# Side-chain chemistry at a nanobody interface with a YdhG-like domain

A helical surface that mixes leucine and methionine with glutamate, glutamine and lysine poses two problems at once. A binder must cover the nonpolar groups while leaving the polar ones either hydrated or supplied with hydrogen-bond partners. Such a surface, bordered by loops, forms the site considered here on a bacterial YdhG-like domain-containing protein.

Target sequence: MTPFESSEVKAVFNQYSPQCKEALLTIRQLIIDTSAELTPHEKLVENLKWNQPTYTAKAGTPIRIGIFEETKIALFFHCQTTLIEQFRELFTDTLVFSKNRAIVMDPTKPLPINDLKLCIQMGLTYHSS

Starting nanobody (VHH), 126 residues: EVQLLESGGGEVQPGGSLRLSCAASGFTFSDYEMSWYRQAPGKQREWVSTIDRGGTTYYAESVKGRFTISRDNAKNTLYLQMSSLRAEDTAVYYCAAKILVRLSPRWRIYIYFIYWGQGTLVTVKP

The two are predicted to dock like this:
Amino acid sequence: MTPFESSEVKAVFNQYSPQCKEALLTIRQLIIDTSAELTPHEKLVENLKWNQPTYTAKAGTPIRIGIFEETKIALFFHCQTTLIEQFRELFTDTLVFSKNRAIVMDPTKPLPINDLKLCIQMGLTYHSS
Amino acid sequence: EVQLLESGGGEVQPGGSLRLSCAASGFTFSDYEMSWYRQAPGKQREWVSTIDRGGTTYYAESVKGRFTISRDNAKNTLYLQMSSLRAEDTAVYYCAAKILVRLSPRWRIYIYFIYWGQGTLVTVKP
Repeated sequence: MTPFESSEVKAVFNQYSPQCKEALLTIRQLIIDTSAELTPHEKLVENLKWNQPTYTAKAGTPIRIGIFEETKIALFFHCQTTLIEQFRELFTDTLVFSKNRAIVMDPTKPLPINDLKLCIQMGLTYHSS
Repeated sequence: EVQLLESGGGEVQPGGSLRLSCAASGFTFSDYEMSWYRQAPGKQREWVSTIDRGGTTYYAESVKGRFTISRDNAKNTLYLQMSSLRAEDTAVYYCAAKILVRLSPRWRIYIYFIYWGQGTLVTVKP
């Protein structure tokens, strides 16, 4: 796992329940790995927004991760983007969504890594043209 | 179907040189950004070098000054010239081809499609 550079972000991960922490660390690594594949010469910024780990690439929109409704986990995207609408069209049968802002998952089940990777790519490159 | 076939790996002494090649087929090579990645045993895959469509090159700090990436669009081939090799350069080296594709005519959203080769092993003897 990629080490934390921010003690504040590390502290937030340490507050999660063990199952949520494991799943969210997996998603964190997936975001970092996806950024390294797409734009390895550009920095991925990891910080907190609204006390949630947040990942921002130069050409993208911020991706946040965290707890959803106490027992679930989510990836959050800004509601002004079209991302969740696009995800619904692409992943109707494989991903669960909340409003125009979140992909929601059960941390006790296998994560849909391939579908999540595509969604992450779309967020990290949202402003590319 | 897209194919990327790496070659040129092998064993080499410290300080030695190798040239890796990646033969590409099944796509318009000149439209793609091309990269080399490597994965040492027990480690995460790491980026080595990129050459974009226009020929601009980028290097990881760990290889800068020792490795040179190049492409020959007429031969559909990507190269990595490696020199001053060290034990920490031992890894399986992967060719990657990346292209930005508009995902939907309705949305102005793009994703990279990434194609990977099978890898070629480089071993720098202790």

The effect of each edit, like every structure described, is computed rather than measured. Numbering is sequential along each chain and follows no antibody scheme. Each trial modifies the best design so far, called the reference, and is compared with it. At the start, the binder's third complementarity-determining loop (CDR3) supplies most of the contacts, while its framework and CDR2 meet target Glu37, Pro40 and His41.

## CDR3 and the target helix around Gln86

Trial 1 makes the edit p.Arg106Lys, at a CDR3 arginine that lies against target Glu89 and forms a salt bridge with it. Predicted binding holds, and the starting design remains the reference. Lysine only grazes Glu89, which suggests that this salt bridge contributes little.

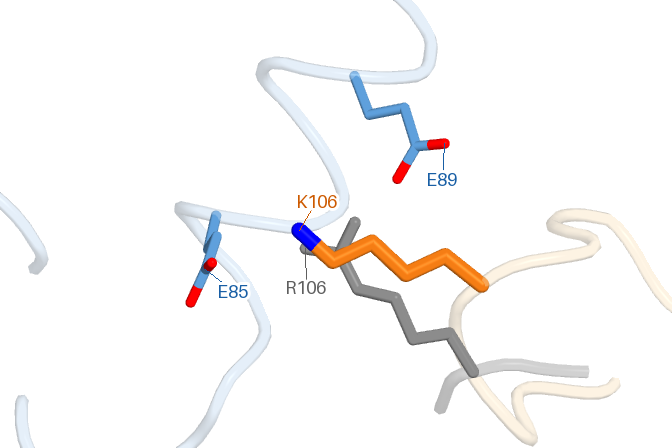
The edit p.Arg106Lys, with the old side chain in gray, the new one in orange, and target Glu85 and Glu89 in blue. Here and below, any dashes link polar atoms that lie close in one sampled model; the discussion ignores those that don't recur across predictions.

Trial 2 combines p.Glu33Arg + p.Leu103Tyr + p.Tyr110Phe. Binder Glu33, in CDR1, has no steady partner, whereas in CDR3 Leu103 rests on target Leu90 and Met122, and Tyr110 on target Ser129. Given these edits, the binder is expected to bind far worse, and it cannot be placed reliably on the target. Tyrosine may crowd the nonpolar patch beneath position 103, but its effect is not isolated.

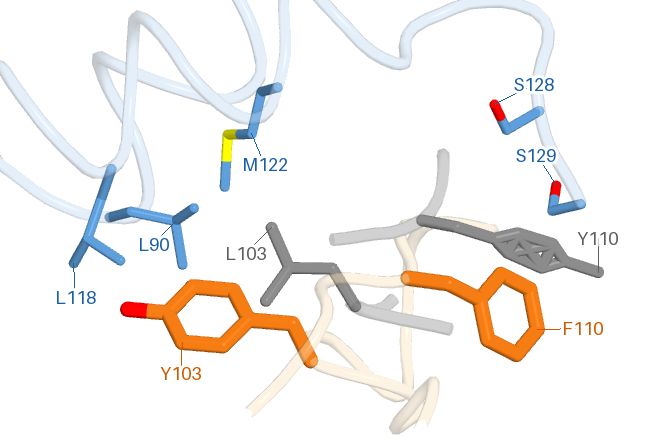
The edits p.Leu103Tyr + p.Tyr110Phe, with target Leu90, Met122 and Ser129.

Trial 3 introduces p.Lys98Trp + p.Trp107Arg + p.Ile109Gln into CDR3. Lys98 hydrogen-bonds to the backbone of target Glu37 and Leu38, Trp107 covers target Thr82, Glu85 and Gln86, and Ile109 meets target Gln86 and Met122. The variant shows greatly reduced predicted binding, with no dependable bound arrangement. Added bulk at 98 or lost nonpolar surface at 107 and 109 could be responsible.

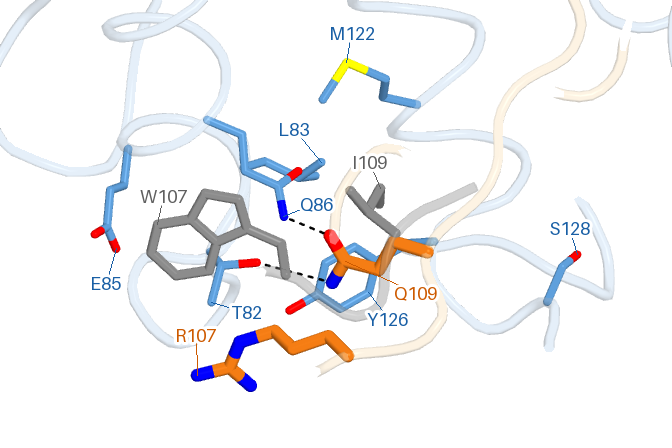
The edits p.Trp107Arg + p.Ile109Gln, with target Thr82, Glu85, Gln86 and Met122.

Trial 4 applies p.Tyr58Asn + p.Trp107Pro + p.Tyr110Lys, replacing aromatic rings that touch target His41 (from CDR2), the Gln86 helix and Ser129, respectively. In the model, this variant seems to bind more strongly than the reference, and all three edits are carried forward. Asn58 and Pro107 make no steady contact, and Ile109 leaves target Met122. However, Lys110 hydrogen-bonds to the backbone of target Ser128, and binder Arg108 gains a salt bridge with target Glu85. These polar links may outweigh the lost packing.

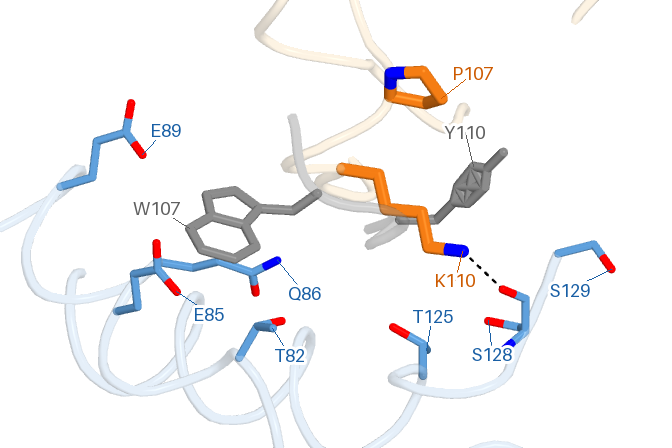
The edits p.Trp107Pro + p.Tyr110Lys, with target Glu85, Gln86, Ser128 and Ser129.

## The end of CDR3 against target Leu38 and Gln121

Trial 5 tests p.Ile111Leu + p.Tyr112Pro + p.Ile114Val. Ile111 contacts target Leu118 and Met122, and Ile114 contacts target Glu37. Tyr112 lies against target Leu38 and Thr125 while its backbone hydrogen-bonds to target Gln121. Modelling suggests that the binder loses much of its affinity, and no reliable complex emerges. Proline is a plausible cause, since it removes both the aromatic ring and the backbone amide hydrogen.

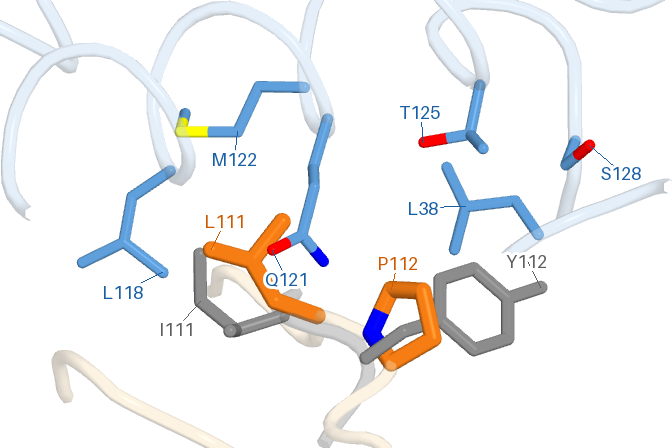
The edits p.Ile111Leu + p.Tyr112Pro, with target Leu38, Leu118, Gln121 and Met122.

Trial 6, p.Ile109Tyr + p.Tyr112Leu + p.Ile114Phe, alters two of the same positions along with Ile109, which now sits against target Gln86 and Leu90. With these edits included, the binder is predicted to fall far short of the reference. Its placement is uncertain, so contacts cannot distinguish crowding by the new rings from loss of the old one.

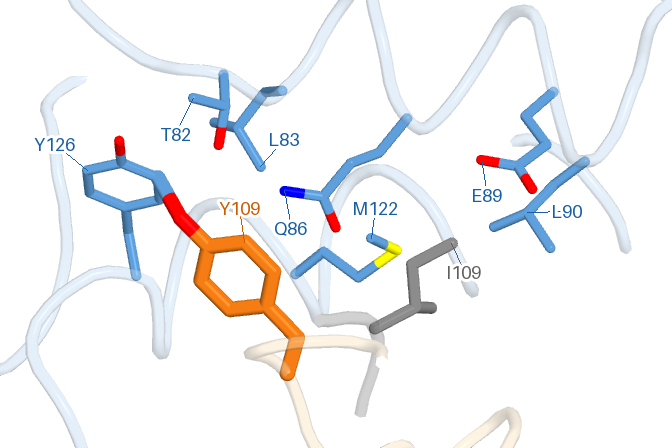
The edit p.Ile109Tyr, with target Gln86, Leu90, Met122 and Tyr126.

Trial 7 makes p.Tyr112Gln alone, replacing the ring that spans target Leu38 and Thr125. Predicted binding worsens. Glutamine keeps the Leu38 contact and the backbone bond to target Gln121 but loses Thr125. Elsewhere, binder Pro107 and Ile109 gain contacts on the Gln86 helix, while Arg108 loses its salt bridge to target Glu85. The broad tyrosine ring probably provides packing that a flexible amide cannot.

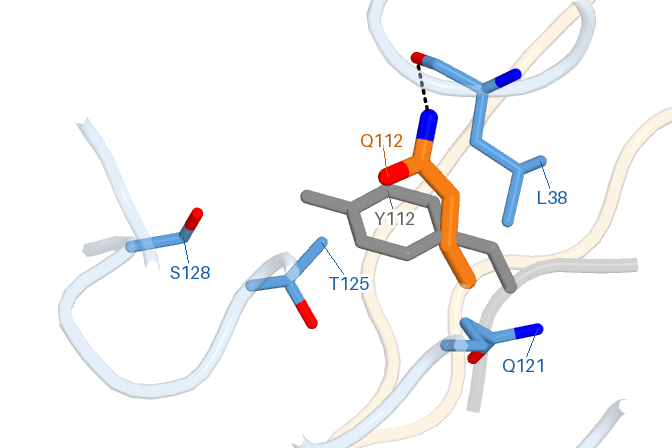
The edit p.Tyr112Gln, with target Leu38, Gln121 and Thr125.

Trial 8 combines p.Lys110Tyr + p.Tyr112Thr + p.Ile114His, at residues that engage the target's Ser128 backbone, the surface around Leu38, and Glu37, respectively. If the binder receives these edits, it is expected to bind far worse. No trustworthy structure results, although the loss is consistent with a need for the ring at 112.

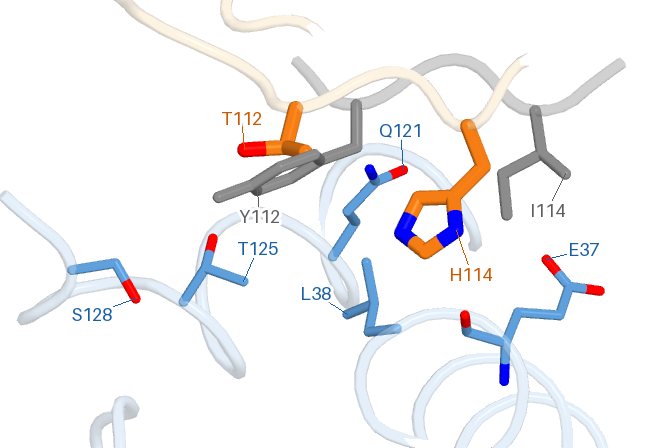
The edits p.Tyr112Thr + p.Ile114His, with target Glu37, Leu38 and Gln121.

Trial 9, p.Ile114Leu, exchanges the side chain resting on target Glu37 for its isomer. The variant shows improved predicted binding and becomes the reference. Leucine only brushes Glu37, so the contacts do not explain the gain.

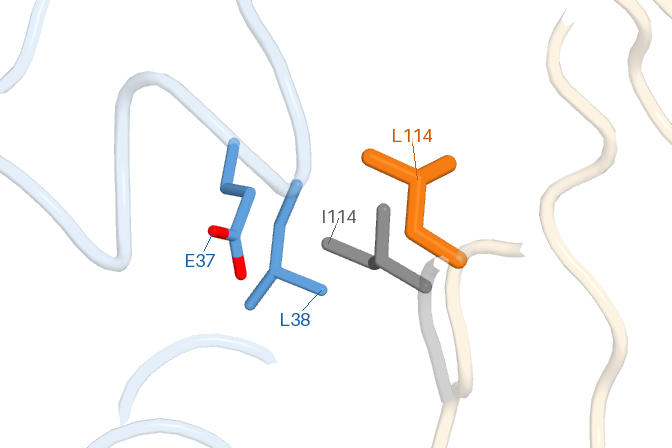
The edit p.Ile114Leu, with target Glu37 and Leu38.

Trial 10 introduces p.Arg108Ser + p.Ile111Leu + p.Tyr112Thr. Arg108 forms salt bridges with target Glu85 and Glu89, Ile111 touches target Leu118 and Met122, and Tyr112 covers target Leu38, Gln121 and Thr125. The modelled variant appears to bind much less strongly than the reference. Ser108 merely skims target Gln86, and Thr112 keeps only Leu38 and the backbone bond to Gln121. Binder Arg106 and Lys110 also lose their polar links. Added packing by Leu103, Pro107 and Leu111 apparently cannot compensate.

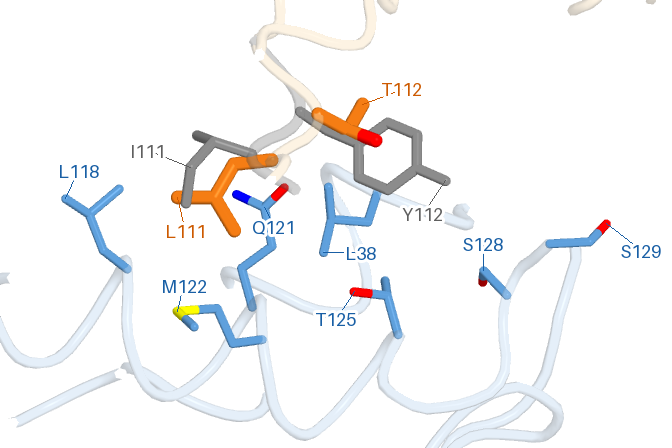
The edits p.Ile111Leu + p.Tyr112Thr, with target Leu38, Leu118, Gln121 and Thr125.

Trial 11 applies p.Arg106Asn + p.Tyr112Leu + p.Leu114Asp to the arginine paired with target Glu89, the same tyrosine, and the leucine near target Glu37. Modelling indicates a large loss of affinity and leaves the binder's position unresolved. Repulsion between Asp114 and target Glu37 may compound the removal of the ring.

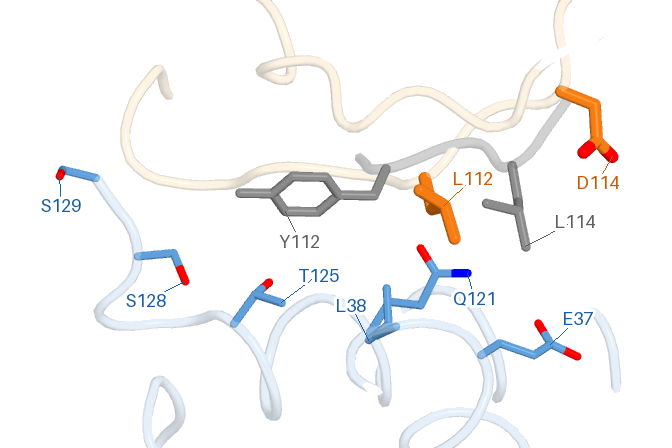
The edits p.Tyr112Leu + p.Leu114Asp, with target Glu37, Leu38 and Gln121.

## The middle of CDR3 along target Met122 to Ser129

Trial 12 tests p.Asn58Tyr + p.Lys110Pro + p.Ile111Leu. In this reference Asn58 touches target His41, Lys110 bonds to the backbone of target Ser128, and Ile111 meets target Leu118 and Met122. As long as these edits are present together, the binder is expected to underperform the reference. Tyr58 and Leu111 keep those partners, but Pro110 trades the hydrogen bond for contact with target Ser129, and binder Tyr112 loses its packing against target Gln121 and Thr125. Proline may distort this stretch of the loop.

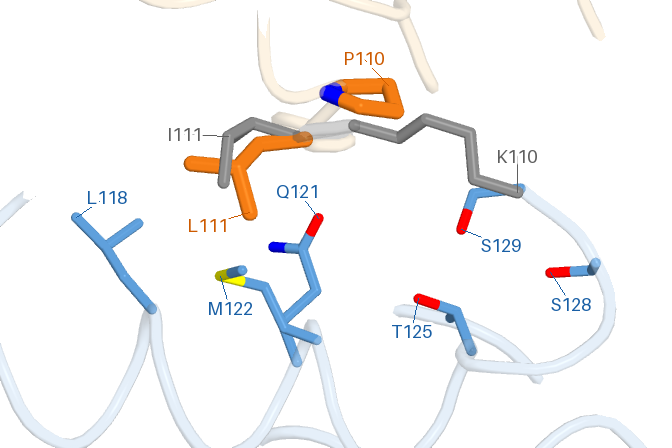
The edits p.Lys110Pro + p.Ile111Leu, with target Leu118, Met122, Ser128 and Ser129.

Trial 13 combines p.Pro107Trp + p.Ile109Gly + p.Lys110Ser. Pro107 has no steady partner, Ile109 lies on target Gln86 and Leu90, and Lys110 bonds to target Ser128. Predicted binding improves, and the variant becomes the reference. The binder shifts, with Trp107 covering target Gln86, Glu89 and Leu90. The backbone of Ser110 hydrogen-bonds to target Thr125 and to the backbone of target Met122, while that of Arg108 bonds to Gln86. Gly109 makes little contact, but its small size and flexibility may let the main chain approach closely. No single edit can be credited.

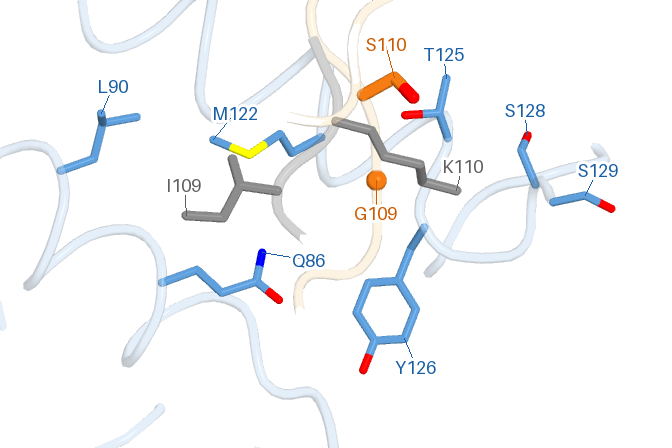
The edits p.Ile109Gly + p.Lys110Ser, with target Gln86, Met122, Thr125 and Tyr126.

## The base of CDR3 beside target Leu38

Trial 14 makes p.Lys98Leu, at a lysine that leans on target Leu38 and hydrogen-bonds to the backbone there and at Glu37. Given this edit, the binder is predicted to bind better, and the edit is retained. Leucine keeps only the Leu38 contact, while binder Tyr112 gains a hydrogen bond to target Lys117 and Leu114 settles against target Glu37. A nonpolar side chain probably covers Leu38 without the cost of partly dehydrating a charge.

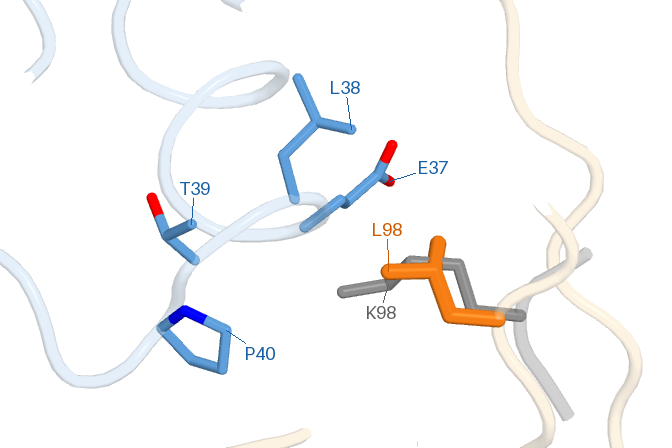
The edit p.Lys98Leu, with target Glu37, Leu38, Thr39 and Pro40.

## The CDR3 main chain near target Thr125 and Tyr126

Trial 15, p.Arg108Tyr, replaces a residue that rests against target Tyr126 and bonds through its backbone to target Gln86. The variant shows sharply reduced binding in the prediction and has no well-defined placement. Position 108 may need arginine's charge or flexibility, but there are no reliable contacts to show which.

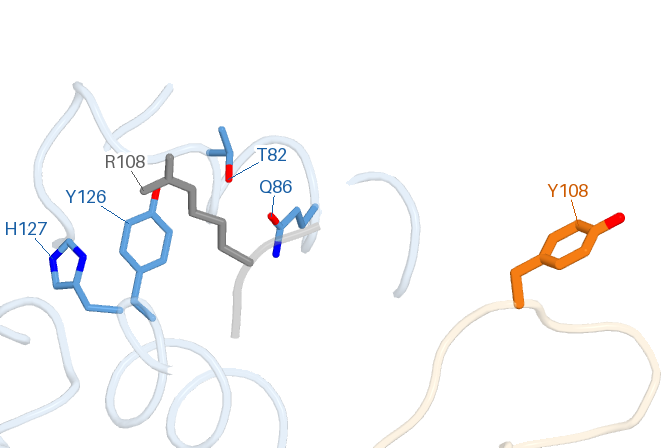
The p.Arg108Tyr variant laid onto the reference's pose, with target Thr82, Gln86, Tyr126 and His127.

Trial 16 makes p.Ser110Lys, at the serine whose backbone bonds to target Met122 and Thr125. As modelled, the variant seems to bind less strongly than the reference. Lysine keeps the Thr125 bond and touches target Ser128, but the Met122 bond disappears. Binder Leu103 and Tyr112 also lose target Leu90 and Glu37, respectively. Although lysine is acceptable in the earlier arrangement, the shifted loop appears to favor a small residue.

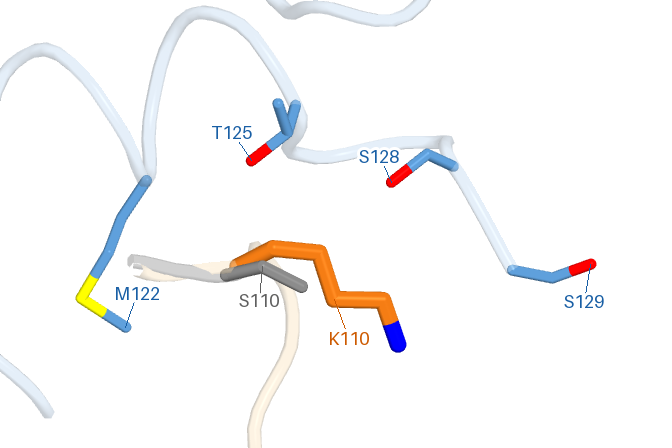
The edit p.Ser110Lys, with target Met122, Thr125, Ser128 and Ser129.

Trial 17 applies p.Asn58Tyr + p.Trp107Tyr + p.Ser110Pro to the asparagine on target His41, the tryptophan over target Gln86, Glu89 and Leu90, and the same serine. Modelling suggests a steep drop in affinity. Tyr58 still touches His41, and Tyr107 exchanges Glu89 for target Met122. Pro110 makes neither of serine's backbone bonds, and binder Arg108 loses target Gln86 and Tyr126. Proline's missing amide hydrogen is a likely contributor, though the edits are not separated.

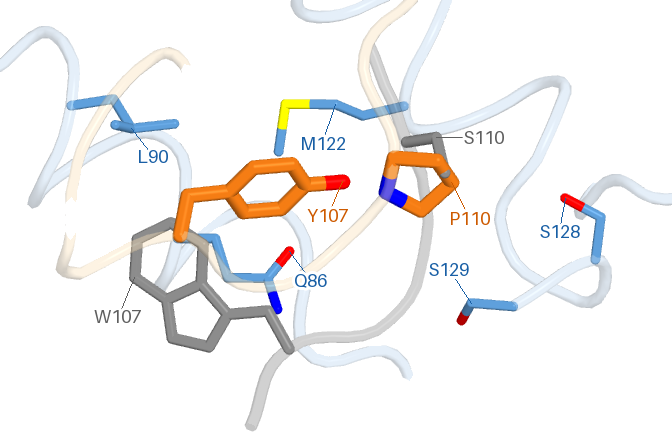
The edits p.Trp107Tyr + p.Ser110Pro, with the reference laid onto the new pose beside target Gln86, Leu90 and Met122.

Trial 18 introduces p.Arg108Ile + p.Gly109Phe + p.Ile111Trp. Arg108 engages target Gln86 and Tyr126, Gly109 lies just within reach of target Met122, Thr125 and Tyr126, and Ile111 contacts target Leu118. With these edits in place, the binder is predicted to trail the reference by a wide margin, and no credible complex forms. Two large rings may hold the loop off the target, although losing Arg108 could suffice.

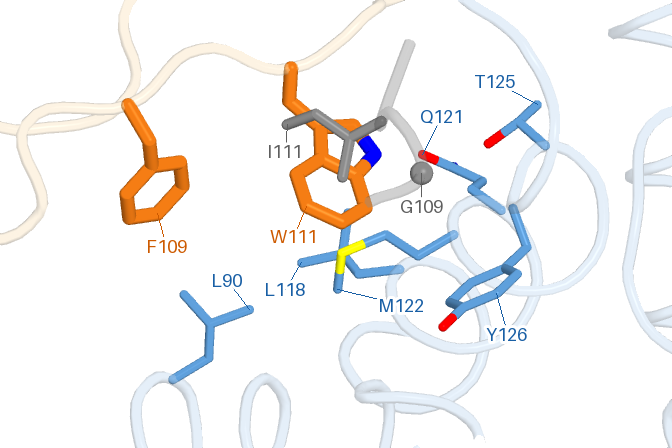
The edits p.Gly109Phe + p.Ile111Trp, with the variant laid onto the reference's pose beside target Leu118, Met122, Thr125 and Tyr126.

## The interface as a whole

The best design is the variant from trial 14, which is predicted to bind far better than the start. It differs from the start by p.Tyr58Asn + p.Lys98Leu + p.Ile109Gly + p.Tyr110Ser + p.Ile114Leu.

Final sequence: EVQLLESGGGEVQPGGSLRLSCAASGFTFSDYEMSWYRQAPGKQREWVSTIDRGGTTNYAESVKGRFTISRDNAKNTLYLQMSSLRAEDTAVYYCAALILVRLSPRWRGSIYFLYWGQGTLVTVKP

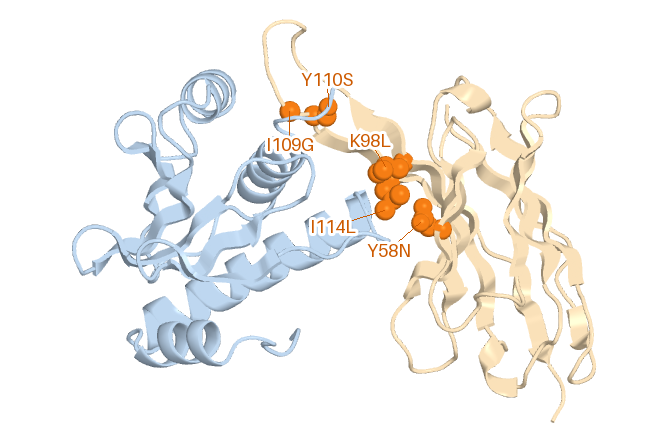
The final complex, with the target in pale blue, the binder in pale orange, and side chains that differ from the start as orange spheres.

The predictions favor an interface carried by binder residues 107 to 112, whose main chain hydrogen-bonds to target Gln86, Gln121, Met122 and Thr125. Small residues suit the middle of this stretch, with serine preferred to lysine at 110 and glycine present at 109. Larger side chains flank them: tryptophan at 107 over target Leu90, arginine at 108 against target Tyr126, isoleucine at 111 on target Leu118, and tyrosine at 112 between target Leu38 and Gln121. Single edits support the choices at 108, 110 and 112, whereas those at 107, 109 and 111 rest on combined edits.

Around this core, the predictions favor leucine at binder positions 98 and 114, beside target Leu38 and Glu37. Binder Leu103 adds cover for target Leu90, and Trp47 and Asn58 meet the target loop around His41. Side-chain polar links are not all needed, since those of Arg106 and Lys98 can be given up without a predicted penalty. The clearest changes to avoid are replacing Tyr112 with a nonaromatic residue and giving up Arg108. Proline at 110, bulky rings at 109 or 111, and an acid at 114 are also suspect, though they appear only alongside other edits.